Editing a minibinder against a bacterial DUF1631 family protein

The target is a bacterial DUF1631 family protein.

Target sequence: REEEAHAVALELTRREELSHRVSTGIRALARAEHLPADIVEFAAGPWADVAARAQDDQPGEDDPGGYLAAVTELFWLARPELAARSPERLEPAAVHVLRILREGLDRIGHDPGMTAAVLDRVAELH

Starting binder: MSAEELDRAFEALPPEEKEIVERVARAVRAGEKNAEDLFIEGYFEESTEENQKTLFLMFLRALR

Predicted complex (target, then binder):
Amino acid sequence: REEEAHAVALELTRREELSHRVSTGIRALARAEHLPADIVEFAAGPWADVAARAQDDQPGEDDPGGYLAAVTELFWLARPELAARSPERLEPAAVHVLRILREGLDRIGHDPGMTAAVLDRVAELH
Amino acid sequence: MSAEELDRAFEALPPEEKEIVERVARAVRAGEKNAEDLFIEGYFEESTEENQKTLFLMFLRALR
Repeated sequence: REEEAHAVALELTRREELSHRVSTGIRALARAEHLPADIVEFAAGPWADVAARAQDDQPGEDDPGGYLAAVTELFWLARPELAARSPERLEPAAVHVLRILREGLDRIGHDPGMTAAVLDRVAELH
Repeated sequence: MSAEELDRAFEALPPEEKEIVERVARAVRAGEKNAEDLFIEGYFEESTEENQKTLFLMFLRALR
């Protein structure tokens, strides 16, 4: 009925609004750093969608799956001058971020070819 | 991270960082243009790596 279709549309709108707010916060963090534009657009676009869906699925969690905290590590990895100062941290952070990204992109059914491209791009950072 | 875990992480912050988190949250809720600048200053100038995650998650909580 019309009421069910209306309720589904409201749920989609709420998720899109949540994703937008998450994206706003991610872009704010990125403003003060010299990050590759493709990393910022991934984090603030598809990755914000991942986090928004996870939030909808687990409303008692502030960061289900660790997806939002992973943005700070991704941005750290994307700045070679910071990573070079702590080389012992580099490999564990890269392994952790790649695992989280794979889990999150798989969760939303992201295109496997695009998932592989994102993971390759992150691996190229180091 | 559960909301309870984030609340505990917030309470473990040094008092100066707690105040920054609260100022940022108030600025966000009031729609103040300087909210992002307050967050960035706290994150990059006033925090450690471990506490930075807490600052970011609290900022996102306020935005959501």

Every structure and effect below comes from comparing computer predictions of the complex, and none is measured.

1. The starting binder is the first parent, and the edits are isoleucine 40 to tyrosine and lysine 53 to leucine. Ile40, in helix 3, touches target Ala28, Arg31 and Ala32, while Lys53, in helix 4, forms a salt bridge with target Glu73. The mutant's predicted affinity is far lower than the parent's. It cannot be placed reliably, so its contacts are unknown. Crowding by the ring or loss of the charge pair could be responsible.

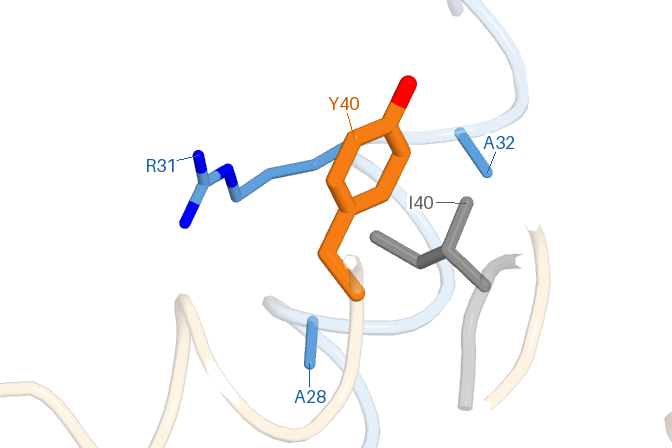
Isoleucine 40 to tyrosine near target Ala28, Arg31 and Ala32, with the old side chain gray, the new one orange and target residues blue. Only one of the repeated predictions is pictured each time, with dashes for its possible hydrogen bonds; some don't hold up in repeat predictions, and the text doesn't count them.

2. This mutant changes alanine 3 to proline and leucine 60 to methionine. Ala3, in helix 1, makes a backbone hydrogen bond with target Gly60, and Leu60, in helix 4, rests against target Gly25 and Leu68. The modelled interface binds better, and the mutant becomes the parent. Pro3 lies against Gly60, while Met60 keeps leucine's partners and adds target Val22. Flexible methionine may fill this nonpolar patch more fully, although either edit could supply the gain.

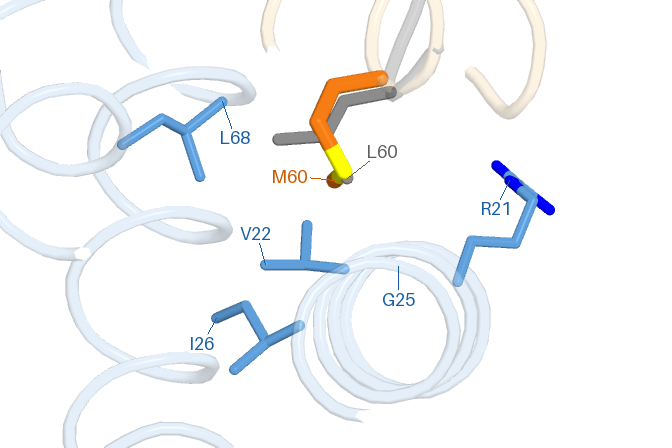
Leucine 60 to methionine among target Val22, Gly25, Ile26 and Leu68.

3. Consider phenylalanine 39 to methionine with leucine 63 to alanine. Phe39, in helix 3, touches target Ala28 and Leu29, and the backbone of Leu63, in helix 4, hydrogen-bonds to target Arg21. If you make these edits, predicted binding goes down. Met39 trades Leu29 for target Gly25, Ala63 only grazes Arg21, and the binder's first two residues lose their backbone bonds to the target. The binder appears to settle into a less favorable position.

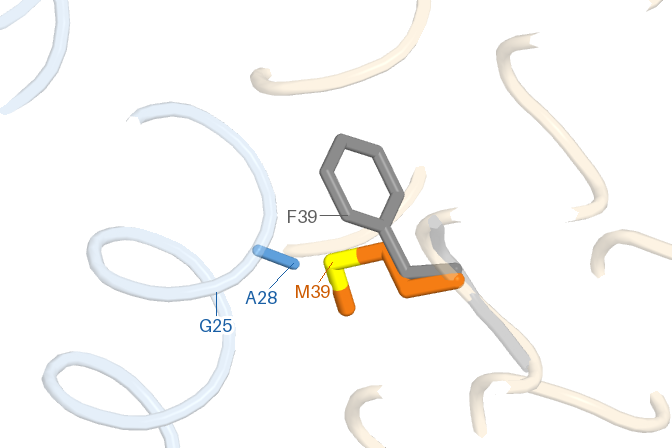
Phenylalanine 39 to methionine near target Gly25 and Ala28, with the parent overlaid on the new pose.

4. The edits are leucine 6 to phenylalanine and glutamate 36 to asparagine. Leu6, in helix 1, contacts target Asp62. Glu36, in helix 3, touches target Ala28 and pairs with target Arg31. Computed affinity is far below the parent's, and no dependable binding arrangement emerges. Neutral asparagine cannot keep the salt bridge, and the added ring may also fit poorly.

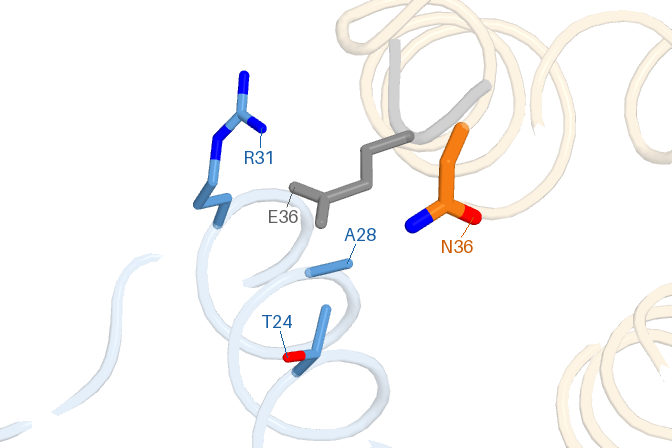
Glutamate 36 to asparagine, overlaid on the parent's pose near target Thr24, Ala28 and Arg31.

5. A single edit, phenylalanine 39 to arginine, replaces the ring lying against target Ala28 and Leu29. This interface is predicted to bind far worse. Arg39 finds no lasting partner, and binder Glu36 and Ile40 both lose target Arg31. A positive side chain probably suits neither the nonpolar patch nor the arginine beside it.

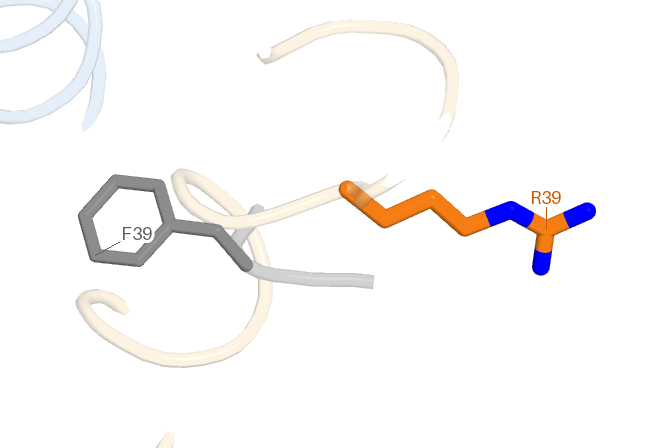
Phenylalanine 39 to arginine, with the parent overlaid on the new pose and no target residue near enough to draw.

6. This mutant combines leucine 6 to valine with phenylalanine 56 to methionine. Leu6 touches target Asp62, while Phe56, in helix 4, sits among target Ile26, Leu29, Leu68 and Thr72. With these edits, expected binding drops sharply. The complex is too uncertain to read contacts from. Methionine may fail to fill the ring's hydrophobic site, but the shorter valine could contribute too.

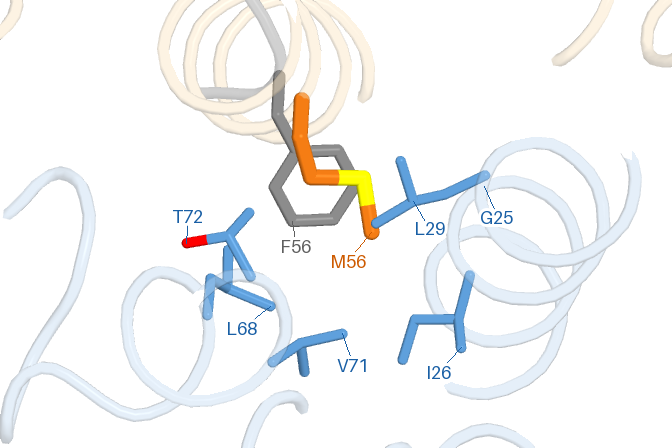
Phenylalanine 56 to methionine among target Ile26, Leu29, Leu68 and Thr72.

7. Take isoleucine 40 to leucine with phenylalanine 56 to alanine. In the parent, Ile40 touches target Arg31 and Ala32, and Phe56 occupies the site around target Ile26 and Leu68. Predicted affinity is much lower, with no trustworthy placement of the binder. Removing the ring probably leaves a cavity, although the effect of leucine is not separated out.

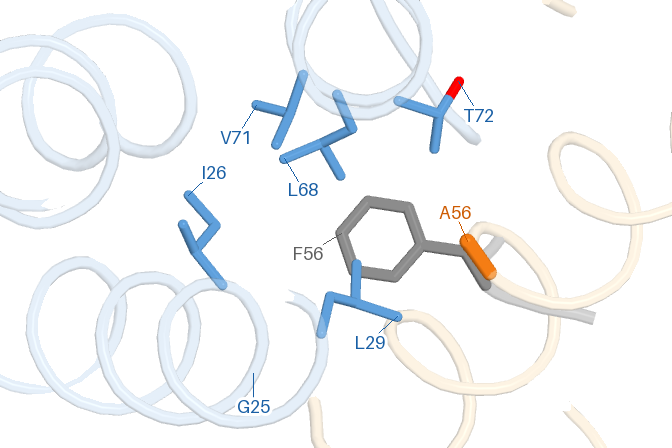
Phenylalanine 56 to alanine among target Ile26, Leu29, Leu68 and Thr72.

8. The edits are glutamate 36 to glutamine and phenylalanine 39 to alanine. Both old residues touch target Ala28, with Glu36 also bridging to target Arg31 and Phe39 reaching target Leu29. The modelled interface binds worse. Neither new residue keeps a consistent contact, although binder Arg64 gains a salt bridge to target Asp62. The loss is milder than with Arg39 alone, suggesting that arginine there costs more than simply removing the ring.

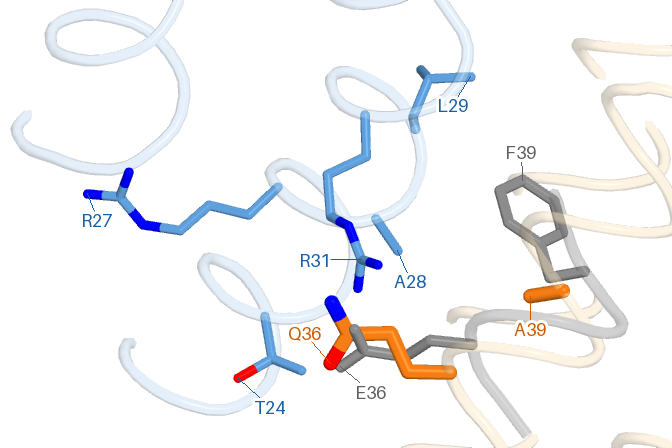
Glutamate 36 to glutamine and phenylalanine 39 to alanine near target Ala28, Leu29 and Arg31.

9. Here phenylalanine 39 to leucine accompanies phenylalanine 56 to aspartate. Both rings touch target Leu29, among other mostly nonpolar partners. If you replace them this way, predicted binding falls steeply, and the binder's position is unresolved. Burying aspartate's charge among hydrocarbons is a likely cost, so little can be concluded about Leu39.

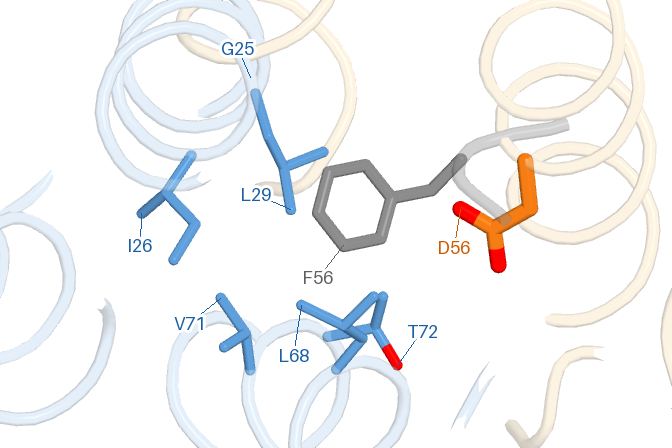
Phenylalanine 56 to aspartate, overlaid on the parent's pose among target Ile26, Leu29, Leu68 and Thr72.

10. This mutant changes serine 2 to histidine and leucine 6 to arginine. Ser2, just before helix 1, hydrogen-bonds through its backbone to Glu61 in a target loop, and Leu6 touches the adjacent Asp62. Computed affinity is lower than the parent's. Arg6 forms a salt bridge with Asp62, but His2 touches Glu61 without the backbone bond, and binder Pro3 leaves target Gly60. A new charge pair may not repay a disturbed fit along the loop.

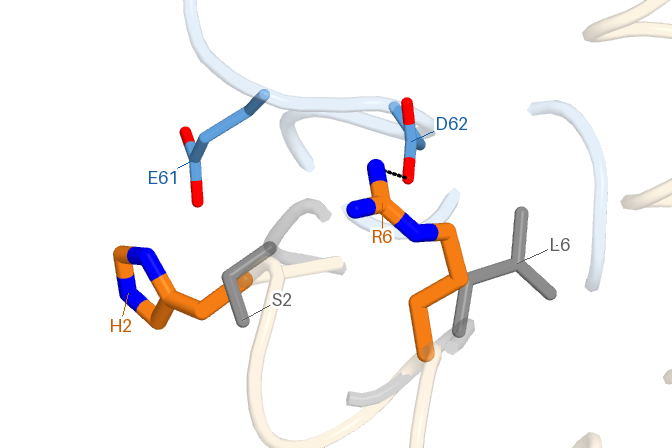
Serine 2 to histidine and leucine 6 to arginine beside target Glu61 and Asp62.

11. The edit is phenylalanine 44 to lysine, in helix 3, where the ring only brushes target Ala32. The interface is predicted to bind better, and this mutant becomes the parent. Lys44 rests against Ala32 and makes no salt bridge. Its hydrocarbon stem may supply contact while its charged tip stays in water, suiting the interface edge.

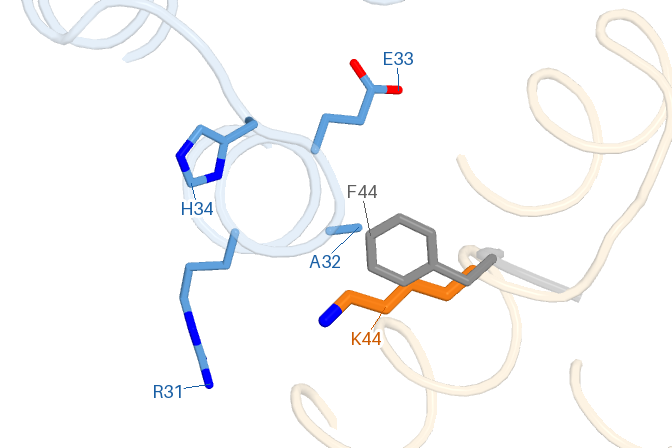
Phenylalanine 44 to lysine near target Ala32, Glu33 and His34.

12. Consider serine 2 to asparagine with leucine 63 to phenylalanine. The old residues make backbone hydrogen bonds to target Glu61 and Arg21, respectively. Making both edits sends expected binding far down. Asn2 keeps its bond, whereas Phe63 instead lies against target Arg21, Thr24 and Gly25, and binder Arg64 loses a hydrogen bond to target Pro59. The ring may displace the binder's tail, but the contacts do not clearly explain so large a loss.

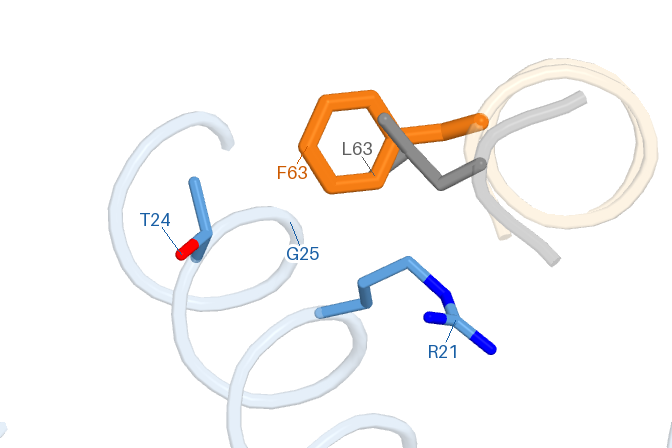
Leucine 63 to phenylalanine beside target Arg21, Thr24 and Gly25.

13. The edit is lysine 53 to arginine, at a position now touching target Ala69. Predicted affinity is about the same, and the parent is kept. Arg53 still touches Ala69, although binder Tyr43 loses target Ala32 and Glu33. The two long, positive side chains seem to do much the same job.

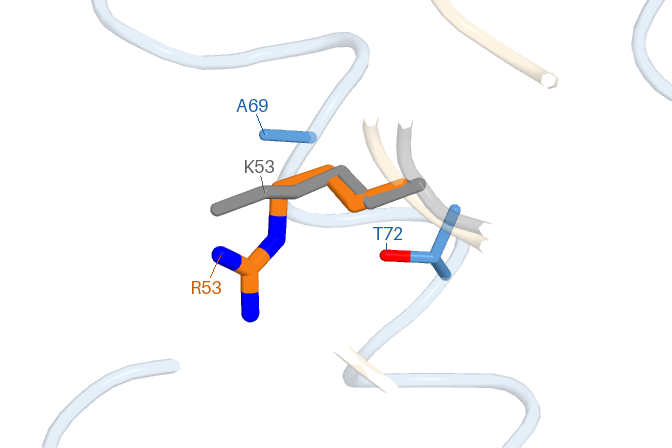
Lysine 53 to arginine near target Ala69 and Thr72.

14. This mutant pairs phenylalanine 56 to methionine with arginine 64 to glutamate. Phe56 fills its hydrophobic site, and the terminal Arg64 hydrogen-bonds to the backbone of target Gln55, Pro59 and Glu61. The computed interface binds far worse and has no reliable geometry. The acidic target loop may repel glutamate, but Met56 also appears in mutant 6 and could account for both losses.

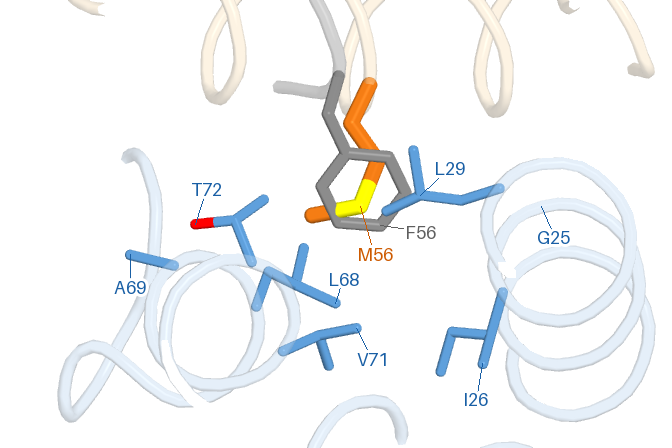
Phenylalanine 56 to methionine among target Ile26, Leu29, Leu68 and Thr72.

15. The edits are aspartate 37 to glutamate and phenylalanine 56 to isoleucine. Asp37, in helix 3, forms a salt bridge with target Arg31, and Phe56 touches target Ile26, Leu29, Leu68 and Thr72. If you make them, predicted binding goes down greatly, leaving the contacts undetermined. Since glutamate retains the charge, the likelier cause is that branched isoleucine cannot match a flat ring.

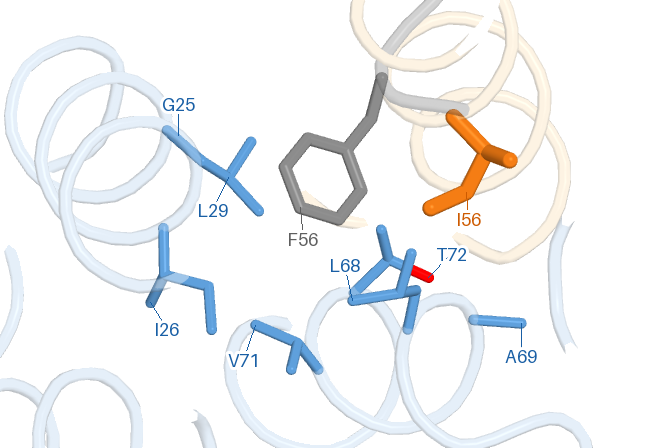
Phenylalanine 56 to isoleucine, overlaid on the parent's pose among target Ile26, Leu29, Leu68 and Thr72.

16. Take proline 3 to methionine with glutamate 36 to phenylalanine. Pro3 touches target Gly60, and Glu36 contacts target Ala28 and Arg31. Modelled affinity is far lower than the parent's. Met3 hardly reaches target Asp62, Phe36 meets target Thr24, and binder Ser2 loses its bond to target Glu61. Losing the Arg31 salt bridge and loosening the hold on the loop may both matter.

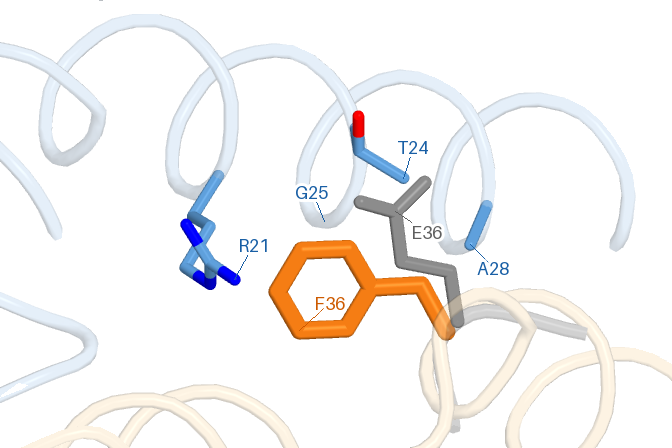
Glutamate 36 to phenylalanine near target Arg21, Thr24, Gly25 and Ala28, with the parent overlaid on the new pose.

17. This mutant changes isoleucine 40 to valine and tyrosine 43 to leucine, both in helix 3. Ile40 touches target Ala28, Arg31 and Ala32, while Tyr43 touches target Leu29 and Ala32 and hydrogen-bonds to target Glu33. The interface is predicted to bind better, and both edits are kept. Val40 retains Arg31 and Ala32, Leu43 retains Leu29 and Ala32, and binder Glu36 now also lies against its partner Arg31. Smaller side chains may let the helices sit more snugly despite the lost hydrogen bond, though neither edit is tested alone.

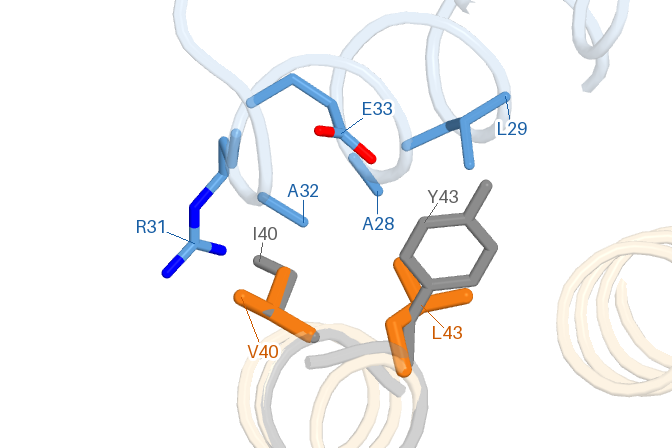
Isoleucine 40 to valine and tyrosine 43 to leucine near target Leu29, Arg31, Ala32 and Glu33.

Mutant 17 is the best design overall and is predicted to bind far better than the start. It carries Pro3, Val40, Leu43, Lys44 and Met60.

Final binder: MSPEELDRAFEALPPEEKEIVERVARAVRAGEKNAEDLFVEGLKEESTEENQKTLFLMFMRALR

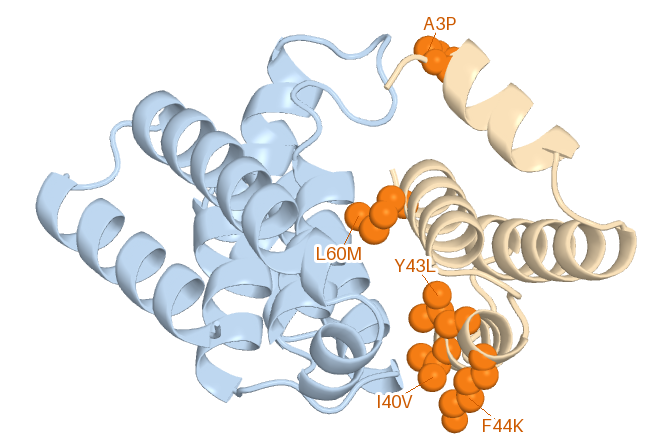
The final complex, with the target pale blue, the binder pale orange and side chains that differ from the start as orange spheres.

The predictions favor a hydrophobic face on binder helices 3 and 4, covering the target surface around Gly25, Ala28, Leu29 and Leu68. On that face they favor phenylalanine at 39 and 56. Every mutant lacking Phe56 fares far worse, although each carries a second edit. Methionine at 60 and compact aliphatic residues at 40 and 43 belong to favorable pairs of edits. Binder Leu57 and Phe59 also contact this surface but are never varied.

Around that core, the predictions favor keeping acidic residues at binder positions 36 and 37, opposite target Arg31, with lysine at 44 and either lysine or arginine at 53. The best design holds the target's acidic loop through backbone bonds from binder Met1 and Ser2, together with contacts from its Pro3, Leu6, Arg61 and Arg64. The changes to avoid are charges in the hydrophobic core, loss of the acid at 36, aromatic bulk at 40 or 63, and edits that loosen either end of the binder. Of these, only arginine at 39 is shown to be unfavorable on its own.